The target is subunit 2 of D-alanine--poly(phosphoribitol) ligase from Fournierella, and the binder is a nanobody.

Target sequence: MNEAQFEQKVRCLLAEACGSSAALNEGADLLETGLLDSLALITLLAGLEDMGVEIQPTQVERDAFRTADSIAELCKTFARQAGVVV

Starting nanobody: DVQLQESGGGSVQAGGSLTLSCTASGLTFSILFMGWYRQAPGKERELIATILSSGITDYKDSVQGRFIITRDNTGDNTKSTVTLQMNRLKPEDTAVYYCNTYDLRTNRDTWGQGTRVTVSS

The site is largely helical, taking in the target's Gln8, Lys9, Cys12, Leu13, Ala15, Glu16, Ser21, Leu24, Gly47, Asp50 and Met51, with Met1, Gly19 and Ser20 in loops. Residues are numbered sequentially along each chain, not by an antibody scheme. All structures and effects come from computational assessment of the interface, and none has been measured experimentally. Each candidate is built on the best design so far, called the template, and compared with it.

The first candidate has aspartate in place of Ser54, a CDR2 residue that hydrogen-bonds to the target's Glu16. It comes out far behind in the prediction, with no reliable placement on the target. A carboxylate beside Glu16 probably replaces a hydrogen-bond donor with a repelling charge.

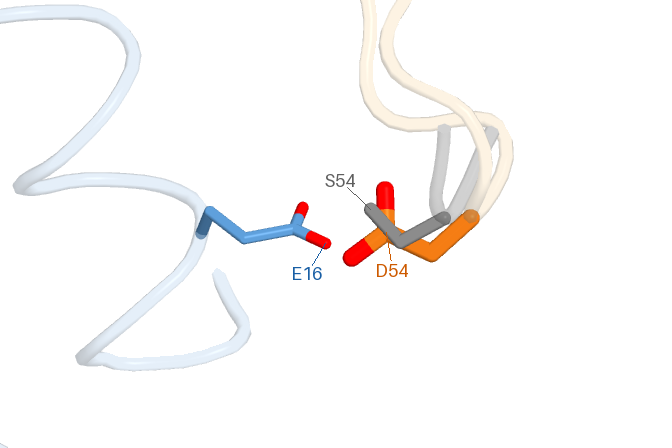
Aspartate in place of Ser54, overlaid on the template's pose near target Glu16, with the old side chain gray, the new one orange and the target's residues blue. Throughout, dashed lines are the polar contacts of just the one model drawn; the description keeps to bonds found in a majority of the models.

Two CDR3 mutations follow: tryptophan in place of Tyr102, which rests against the target's Lys9, and serine in place of Asp103, which has no lasting target contact. The prediction puts this pair far behind. Its binding position is uncertain, so the contacts cannot apportion the loss.

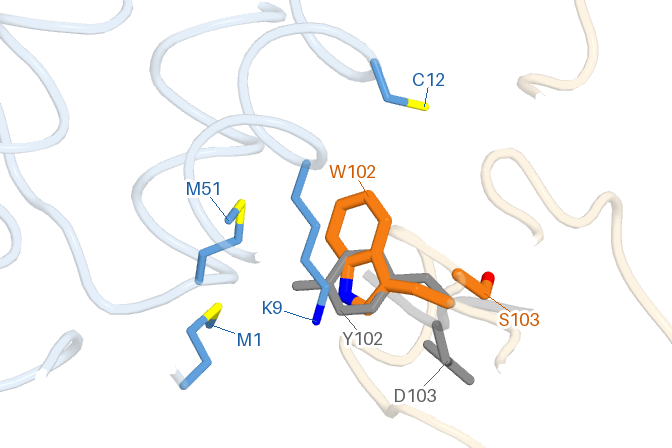
Tryptophan in place of Tyr102 and serine in place of Asp103, with target Met1, Lys9, Cys12 and Met51.

Tryptophan in place of Tyr102, the binder's contact with target Lys9, is then tested alone. This candidate comes out behind in the prediction, again without a dependable pose. The larger ring may fit poorly in these surroundings, and the smaller deficit suggests that Ser103 adds to the loss in the pair.

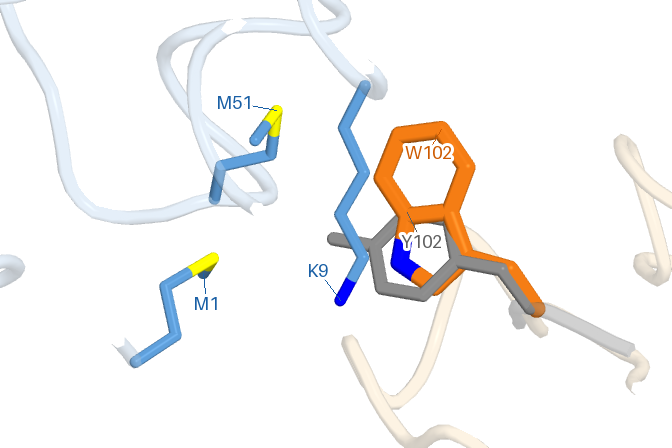
Tryptophan in place of Tyr102, with target Met1, Lys9 and Met51.

The next candidate combines leucine in place of Ser54, the CDR2 partner of target Glu16, with aspartate in place of Leu104, which lies against target Gly47 and Met51 from CDR3. It falls far behind in the prediction and finds no settled position. Either mutation could be responsible: leucine has no hydroxyl for Glu16, and aspartate brings charge to a nonpolar patch near the target's Asp50.

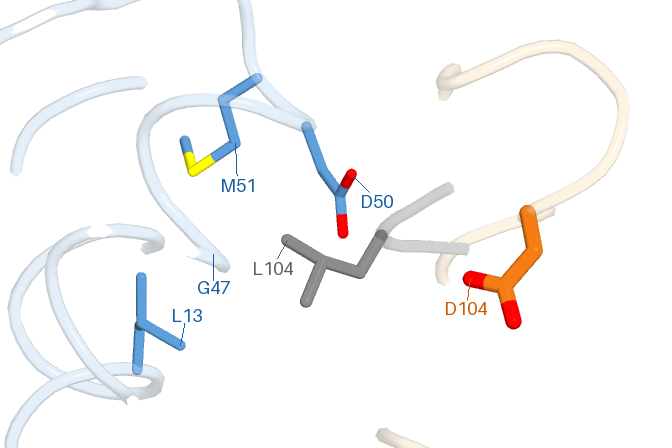
Aspartate in place of Leu104, overlaid on the template's pose, with target Leu13, Gly47, Asp50 and Met51.

In CDR2, tyrosine is introduced in place of Thr50, which only grazes the target's Cys12. The candidate comes out ahead in the prediction and becomes the template. Tyr50 sits against Cys12, and the binder's Arg105 now reaches target Asp50, while binder Leu52 loses target Cys12 and binder Leu104 loses target Gly47. The ring likely fills space that threonine is too short to occupy.

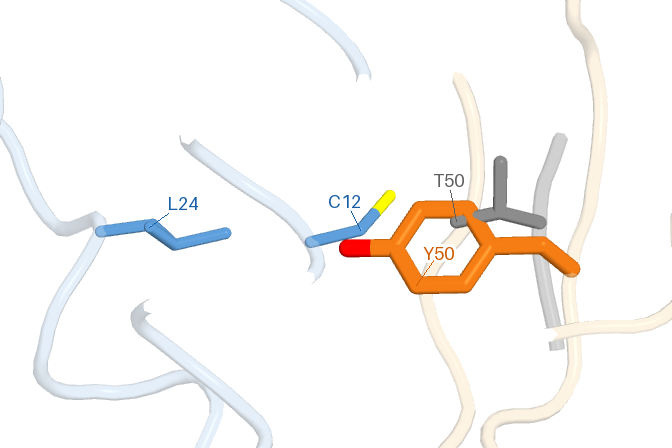
Tyrosine in place of Thr50, with target Cys12 and Leu24.

Aspartate in place of Ser53, a CDR2 residue hydrogen-bonded to target Glu16, is paired with aspartate in place of Asn107, a CDR3 residue that brushes target Met1, Met51 and Val84. In the prediction the pair lands far behind, and its pose is unresolved. Repulsion from Glu16 is plausible, as is a cost for charge among nonpolar side chains, but the two are not separated.

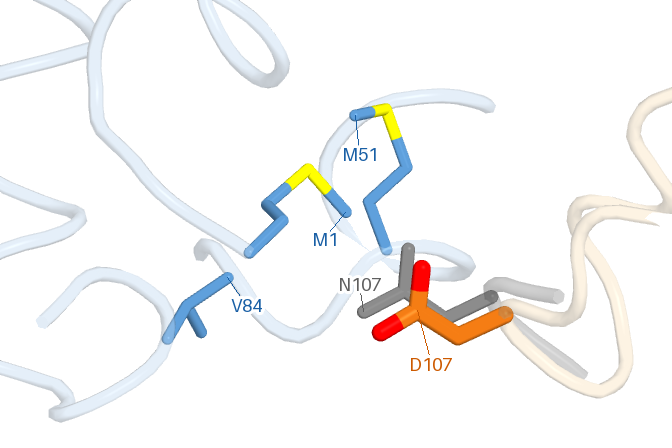
Aspartate in place of Asn107, overlaid on the template's pose, with target Met1, Met51 and Val84.

Serine in place of Asp103, a CDR3 residue with no persistent target contact, is next examined by itself. It comes out behind in the prediction. Ser103 also stays clear of the target; binder Leu52 regains target Cys12, and binder Arg105 loses its packing with target Asp50. The effect is presumably indirect, perhaps through the shape of the loop.

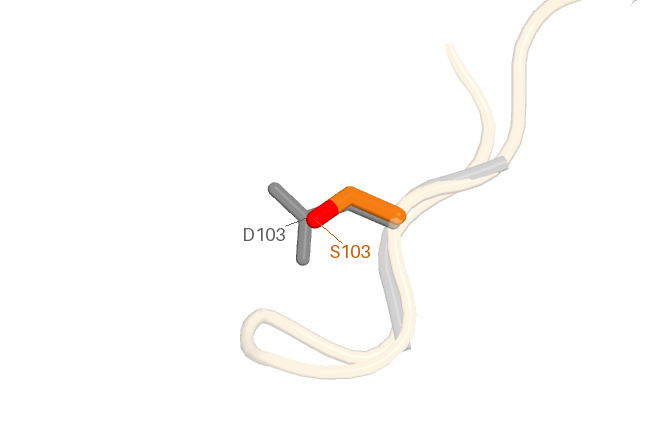
Serine in place of Asp103, with no target residue close enough to be drawn.

Another candidate carries asparagine in place of Ser53, which hydrogen-bonds to target Glu16, and tryptophan in place of Tyr102, which now touches target Met1 and Lys9. It moves ahead in the prediction, and both mutations enter the template. Asn53 only skims Glu16, while Trp102 spans the target's Lys9 and Met51. The binder's Leu52, Ile56 and Leu104 gain target Cys12, Ala15 and Gly47, respectively, while its Leu32, Leu47 and Leu52 lose target Cys12, Gln8 and Ala15. Since tryptophan alone is unfavorable in the starting design, any benefit from its broader ring may depend on the binder's Tyr50 or Asn53.

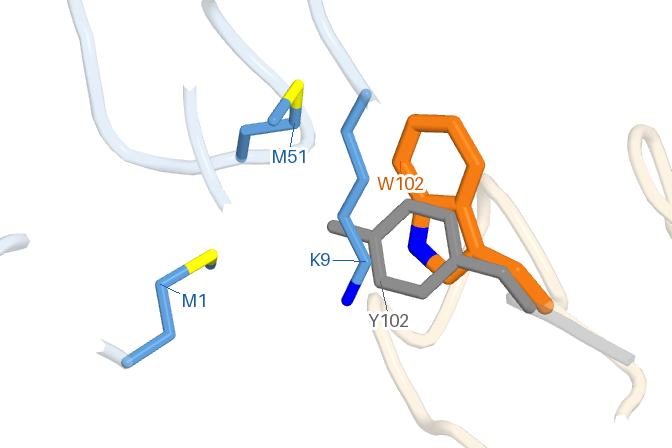
Tryptophan in place of Tyr102, with target Met1, Lys9 and Met51.

Ile56 of CDR2 covers the target's Ala15, Ser20 and Ser21. With aspartate in place of Ile56, the candidate comes out far behind in the prediction and cannot be placed with confidence. The mutation probably sacrifices a well-fitted nonpolar contact while adding negative charge near target Glu16.

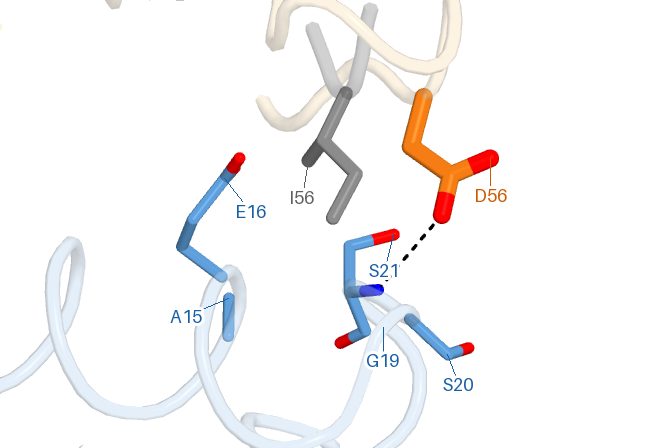
Aspartate in place of Ile56, with target Ala15, Glu16, Gly19, Ser20 and Ser21.

Phenylalanine in place of Tyr50 removes just the hydroxyl from the binder ring that lies on target Cys12. The prediction leaves this candidate far behind. Phe50 still meets Cys12, binder Leu52 gains target Glu16, and binder Asn107 trades target Met51 for a hydrogen bond to target Lys9. The hydroxyl appears to matter, but it has no identified target partner, and these contacts do not explain so large a loss.

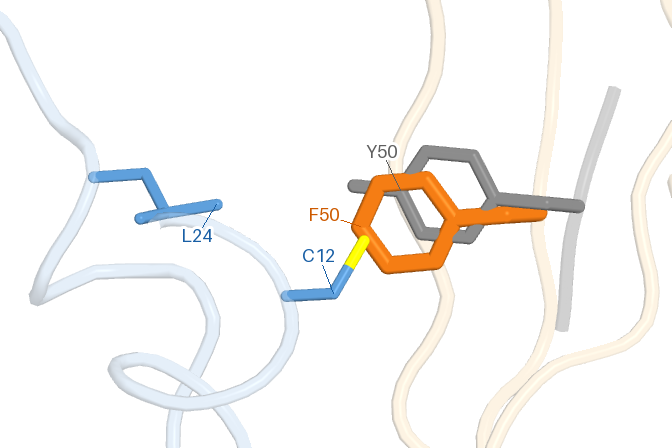
Phenylalanine in place of Tyr50, with target Cys12 and Leu24.

The binder's Ser54 now hydrogen-bonds to target Glu16 through both backbone and side chain. Proline in place of Ser54 comes out far behind in the prediction, with no trustworthy pose. Proline has neither an amide hydrogen nor a hydroxyl to donate. Every replacement tried here lacks that hydroxyl, which suggests that Glu16 needs a small donor at this position.

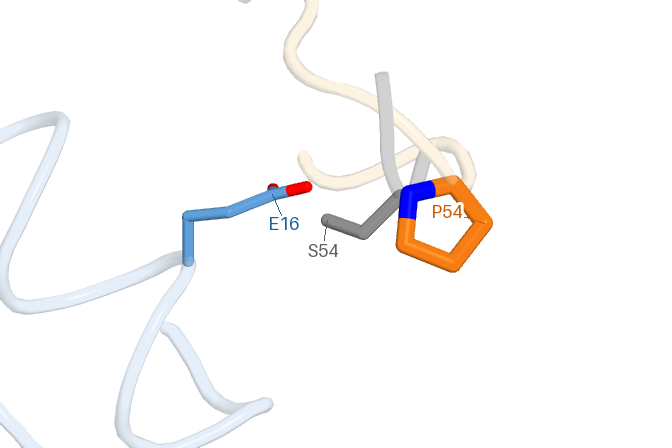
Proline in place of Ser54, overlaid on the template's pose, with target Glu16.

Serine in place of Asp103 is next combined with asparagine in place of Thr106; neither original CDR3 residue contacts the target steadily. This candidate comes out ahead in the prediction and is adopted as the template. Both new residues lightly touch target Lys9. The binder's Leu32 and Trp102 gain target Cys12 and its Leu52 gains target Glu16, while its Trp102 and Asn107 release target Met51. The loop may be settling differently. Ser103 alone is unfavorable in an earlier template, so the gain could reflect Asn106, the pairing or the changed background.

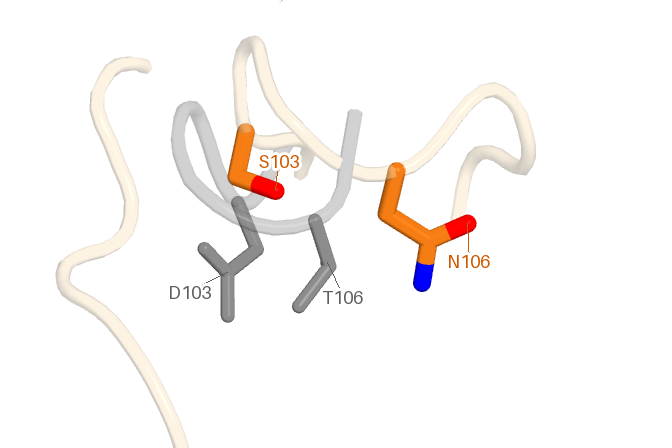
Serine in place of Asp103 and asparagine in place of Thr106, with no target residue near enough to be drawn.

A further CDR3 candidate has glutamate in place of Ser103, which grazes target Lys9, and glutamate in place of Leu104, which contacts target Leu13, Gly47 and Met51. It drops behind in the prediction. Glu103 makes no stable contact, and Glu104 lies against the target's Leu13 and Asp50, bringing like charges together. Binder Trp102 shifts from target Cys12 to Leu13 and Met51, binder Asn107 regains Met51, and binder Leu32 loses Cys12. Repulsion from Asp50 is a likely contributor, although Glu104 is not tested alone.

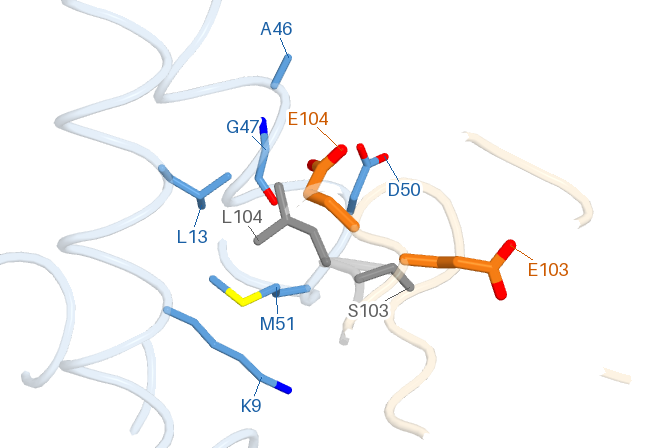
Glutamate in place of both Leu104 and Ser103, with target Lys9, Leu13, Ala46, Gly47, Asp50 and Met51.

Glutamate in place of Trp102 changes the binder residue that rests on target Lys9 and Cys12. The candidate comes out far behind in the prediction, and no pose is well supported. Although glutamate could in principle pair with lysine, this position seems to need a broad ring against the lysine's hydrocarbon stem and its neighbors.

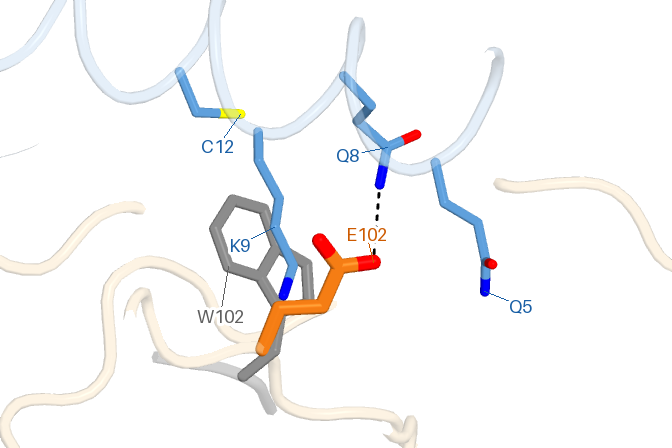
Glutamate in place of Trp102, with target Gln5, Gln8, Lys9 and Cys12.

Methionine in place of Phe33, a CDR1 contact with target Cys12, accompanies tyrosine in place of Trp102, which touches target Lys9 and Cys12. Together they finish far behind in the prediction. Met33 makes only glancing contact with those two target residues, and Tyr102 keeps just Lys9. Binder Leu47 gains target Gln8, and binder Asn107 gains target Met1 and a hydrogen bond to the Met51 backbone, but binder Ile56 and Leu104 lose target Ala15 and Gly47, respectively. Thinner aromatic cover around Cys12 may explain the loss, with neither mutation singled out.

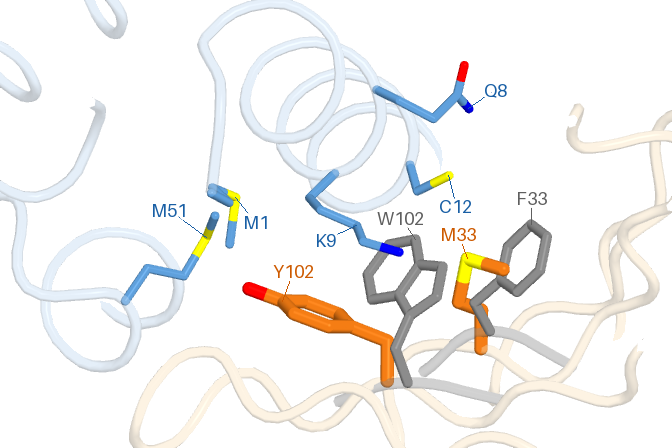
Tyrosine in place of Trp102 and methionine in place of Phe33, with target Met1, Gln8, Lys9, Cys12 and Met51.

Proline in place of Leu104, which contacts target Leu13, Gly47 and Met51, is tested with lysine in place of Arg105, which packs and forms a salt bridge with target Asp50. The pair comes out ahead in the prediction and is carried forward. Pro104 retains Leu13 and Gly47, and Lys105 preserves the salt bridge. The binder's Trp102 gains target Leu13 and Met51 and its Asn107 gains Met51, while its Leu32 and Trp102 give up target Cys12. Proline may stiffen CDR3 while staying nonpolar, but its share cannot be separated from that of lysine.

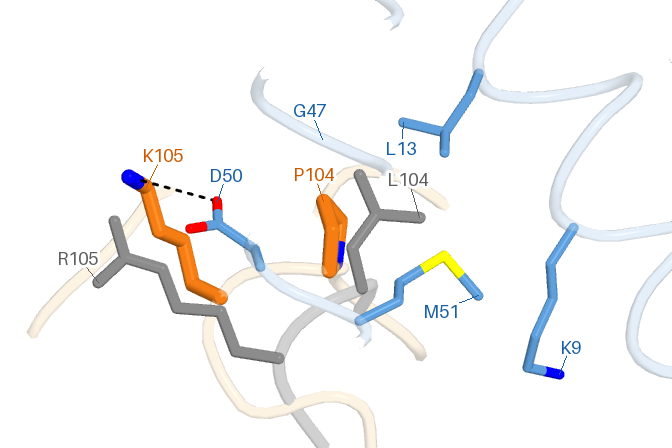
Proline in place of Leu104 and lysine in place of Arg105, with target Lys9, Leu13, Gly47, Asp50 and Met51.

Tryptophan in place of Phe33, which meets target Cys12, is joined by proline in place of Leu52, a CDR2 contact with target Cys12 and Glu16. This candidate trails far behind in the prediction, with its placement left uncertain. The larger ring could crowd the target helix, or proline could distort the stretch of CDR2 that holds Glu16.

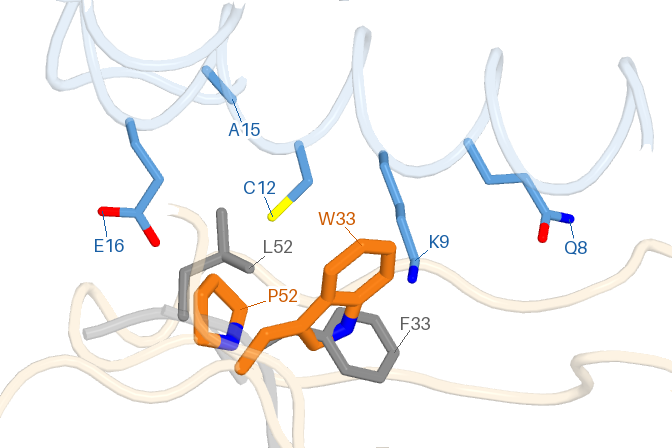
Proline in place of Leu52 and tryptophan in place of Phe33, with target Gln8, Lys9, Cys12, Ala15 and Glu16.

Tryptophan in place of Ile56, which lies on target Ala15 and Ser20, is paired with isoleucine in place of Asn107, which touches target Met51. The candidate comes out far behind in the prediction. Trp56 scarcely reaches the target's Ala15 and Ser21, whereas Ile107 contacts its Met1, Lys9 and Met51 and forms a backbone hydrogen bond to Lys9. Binder Trp102 exchanges target Leu13 and Met51 for Cys12, and binder Pro104 exchanges Leu13 for Met51. A poor fit at position 56 or a displaced CDR3 may outweigh the added contacts.

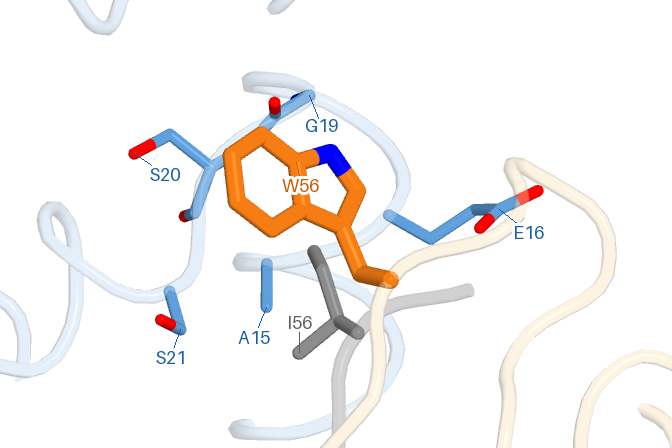
Tryptophan in place of Ile56, with target Ala15, Glu16, Gly19, Ser20 and Ser21.

The best design overall carries Tyr50, Asn53, Trp102, Ser103, Pro104, Lys105 and Asn106. It comes out far ahead of the starting nanobody in the prediction, and its interface is modelled with confidence.

Final sequence: DVQLQESGGGSVQAGGSLTLSCTASGLTFSILFMGWYRQAPGKERELIAYILNSGITDYKDSVQGRFIITRDNTGDNTKSTVTLQMNRLKPEDTAVYYCNTWSPKNNRDTWGQGTRVTVSS

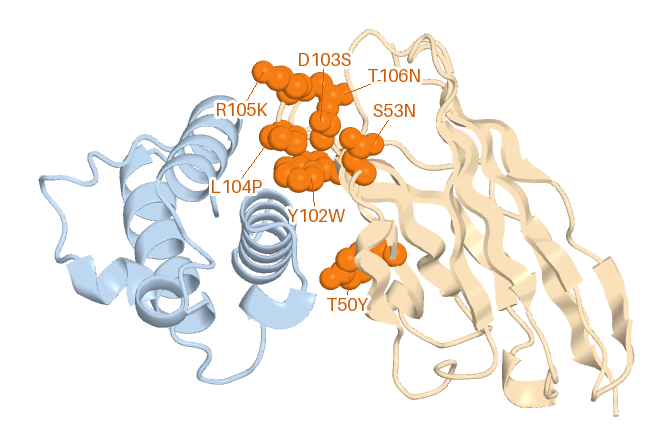
The whole final complex, with the target pale blue, the binder pale orange and the side chains that differ from the start as orange spheres.

Against this target, the predictions favor close nonpolar packing flanked by matched polar contacts. The target's Cys12 is covered by binder Phe33, Tyr50 and Leu52, with tyrosine preferred at position 50 over both threonine and phenylalanine. Target Glu16 takes hydrogen bonds from binder Ser54, with Leu32 and Leu52 alongside, and target Ala15 and Ser20 suit the moderately sized, nonpolar Ile56 of the binder.

In CDR3, the favored arrangement has tryptophan at 102 across target Lys9, Leu13 and Met51, a nonpolar residue at 104 against target Leu13 and Gly47, and Asn107 beside target Met51. Salt bridges join binder Lys105 to target Asp50 and binder Asp109 to target Lys9. Trp102 and Ser103 are favored only in combination with other mutations, so they should be carried with their context.

The predictions disfavor acidic residues at binder positions 54, 56 and 102 and, on the evidence of paired mutations only, at 53, 104 and 107. They also argue against losing the hydroxyl of binder Ser54 or Tyr50, and more tentatively against extra bulk at binder positions 33 and 56.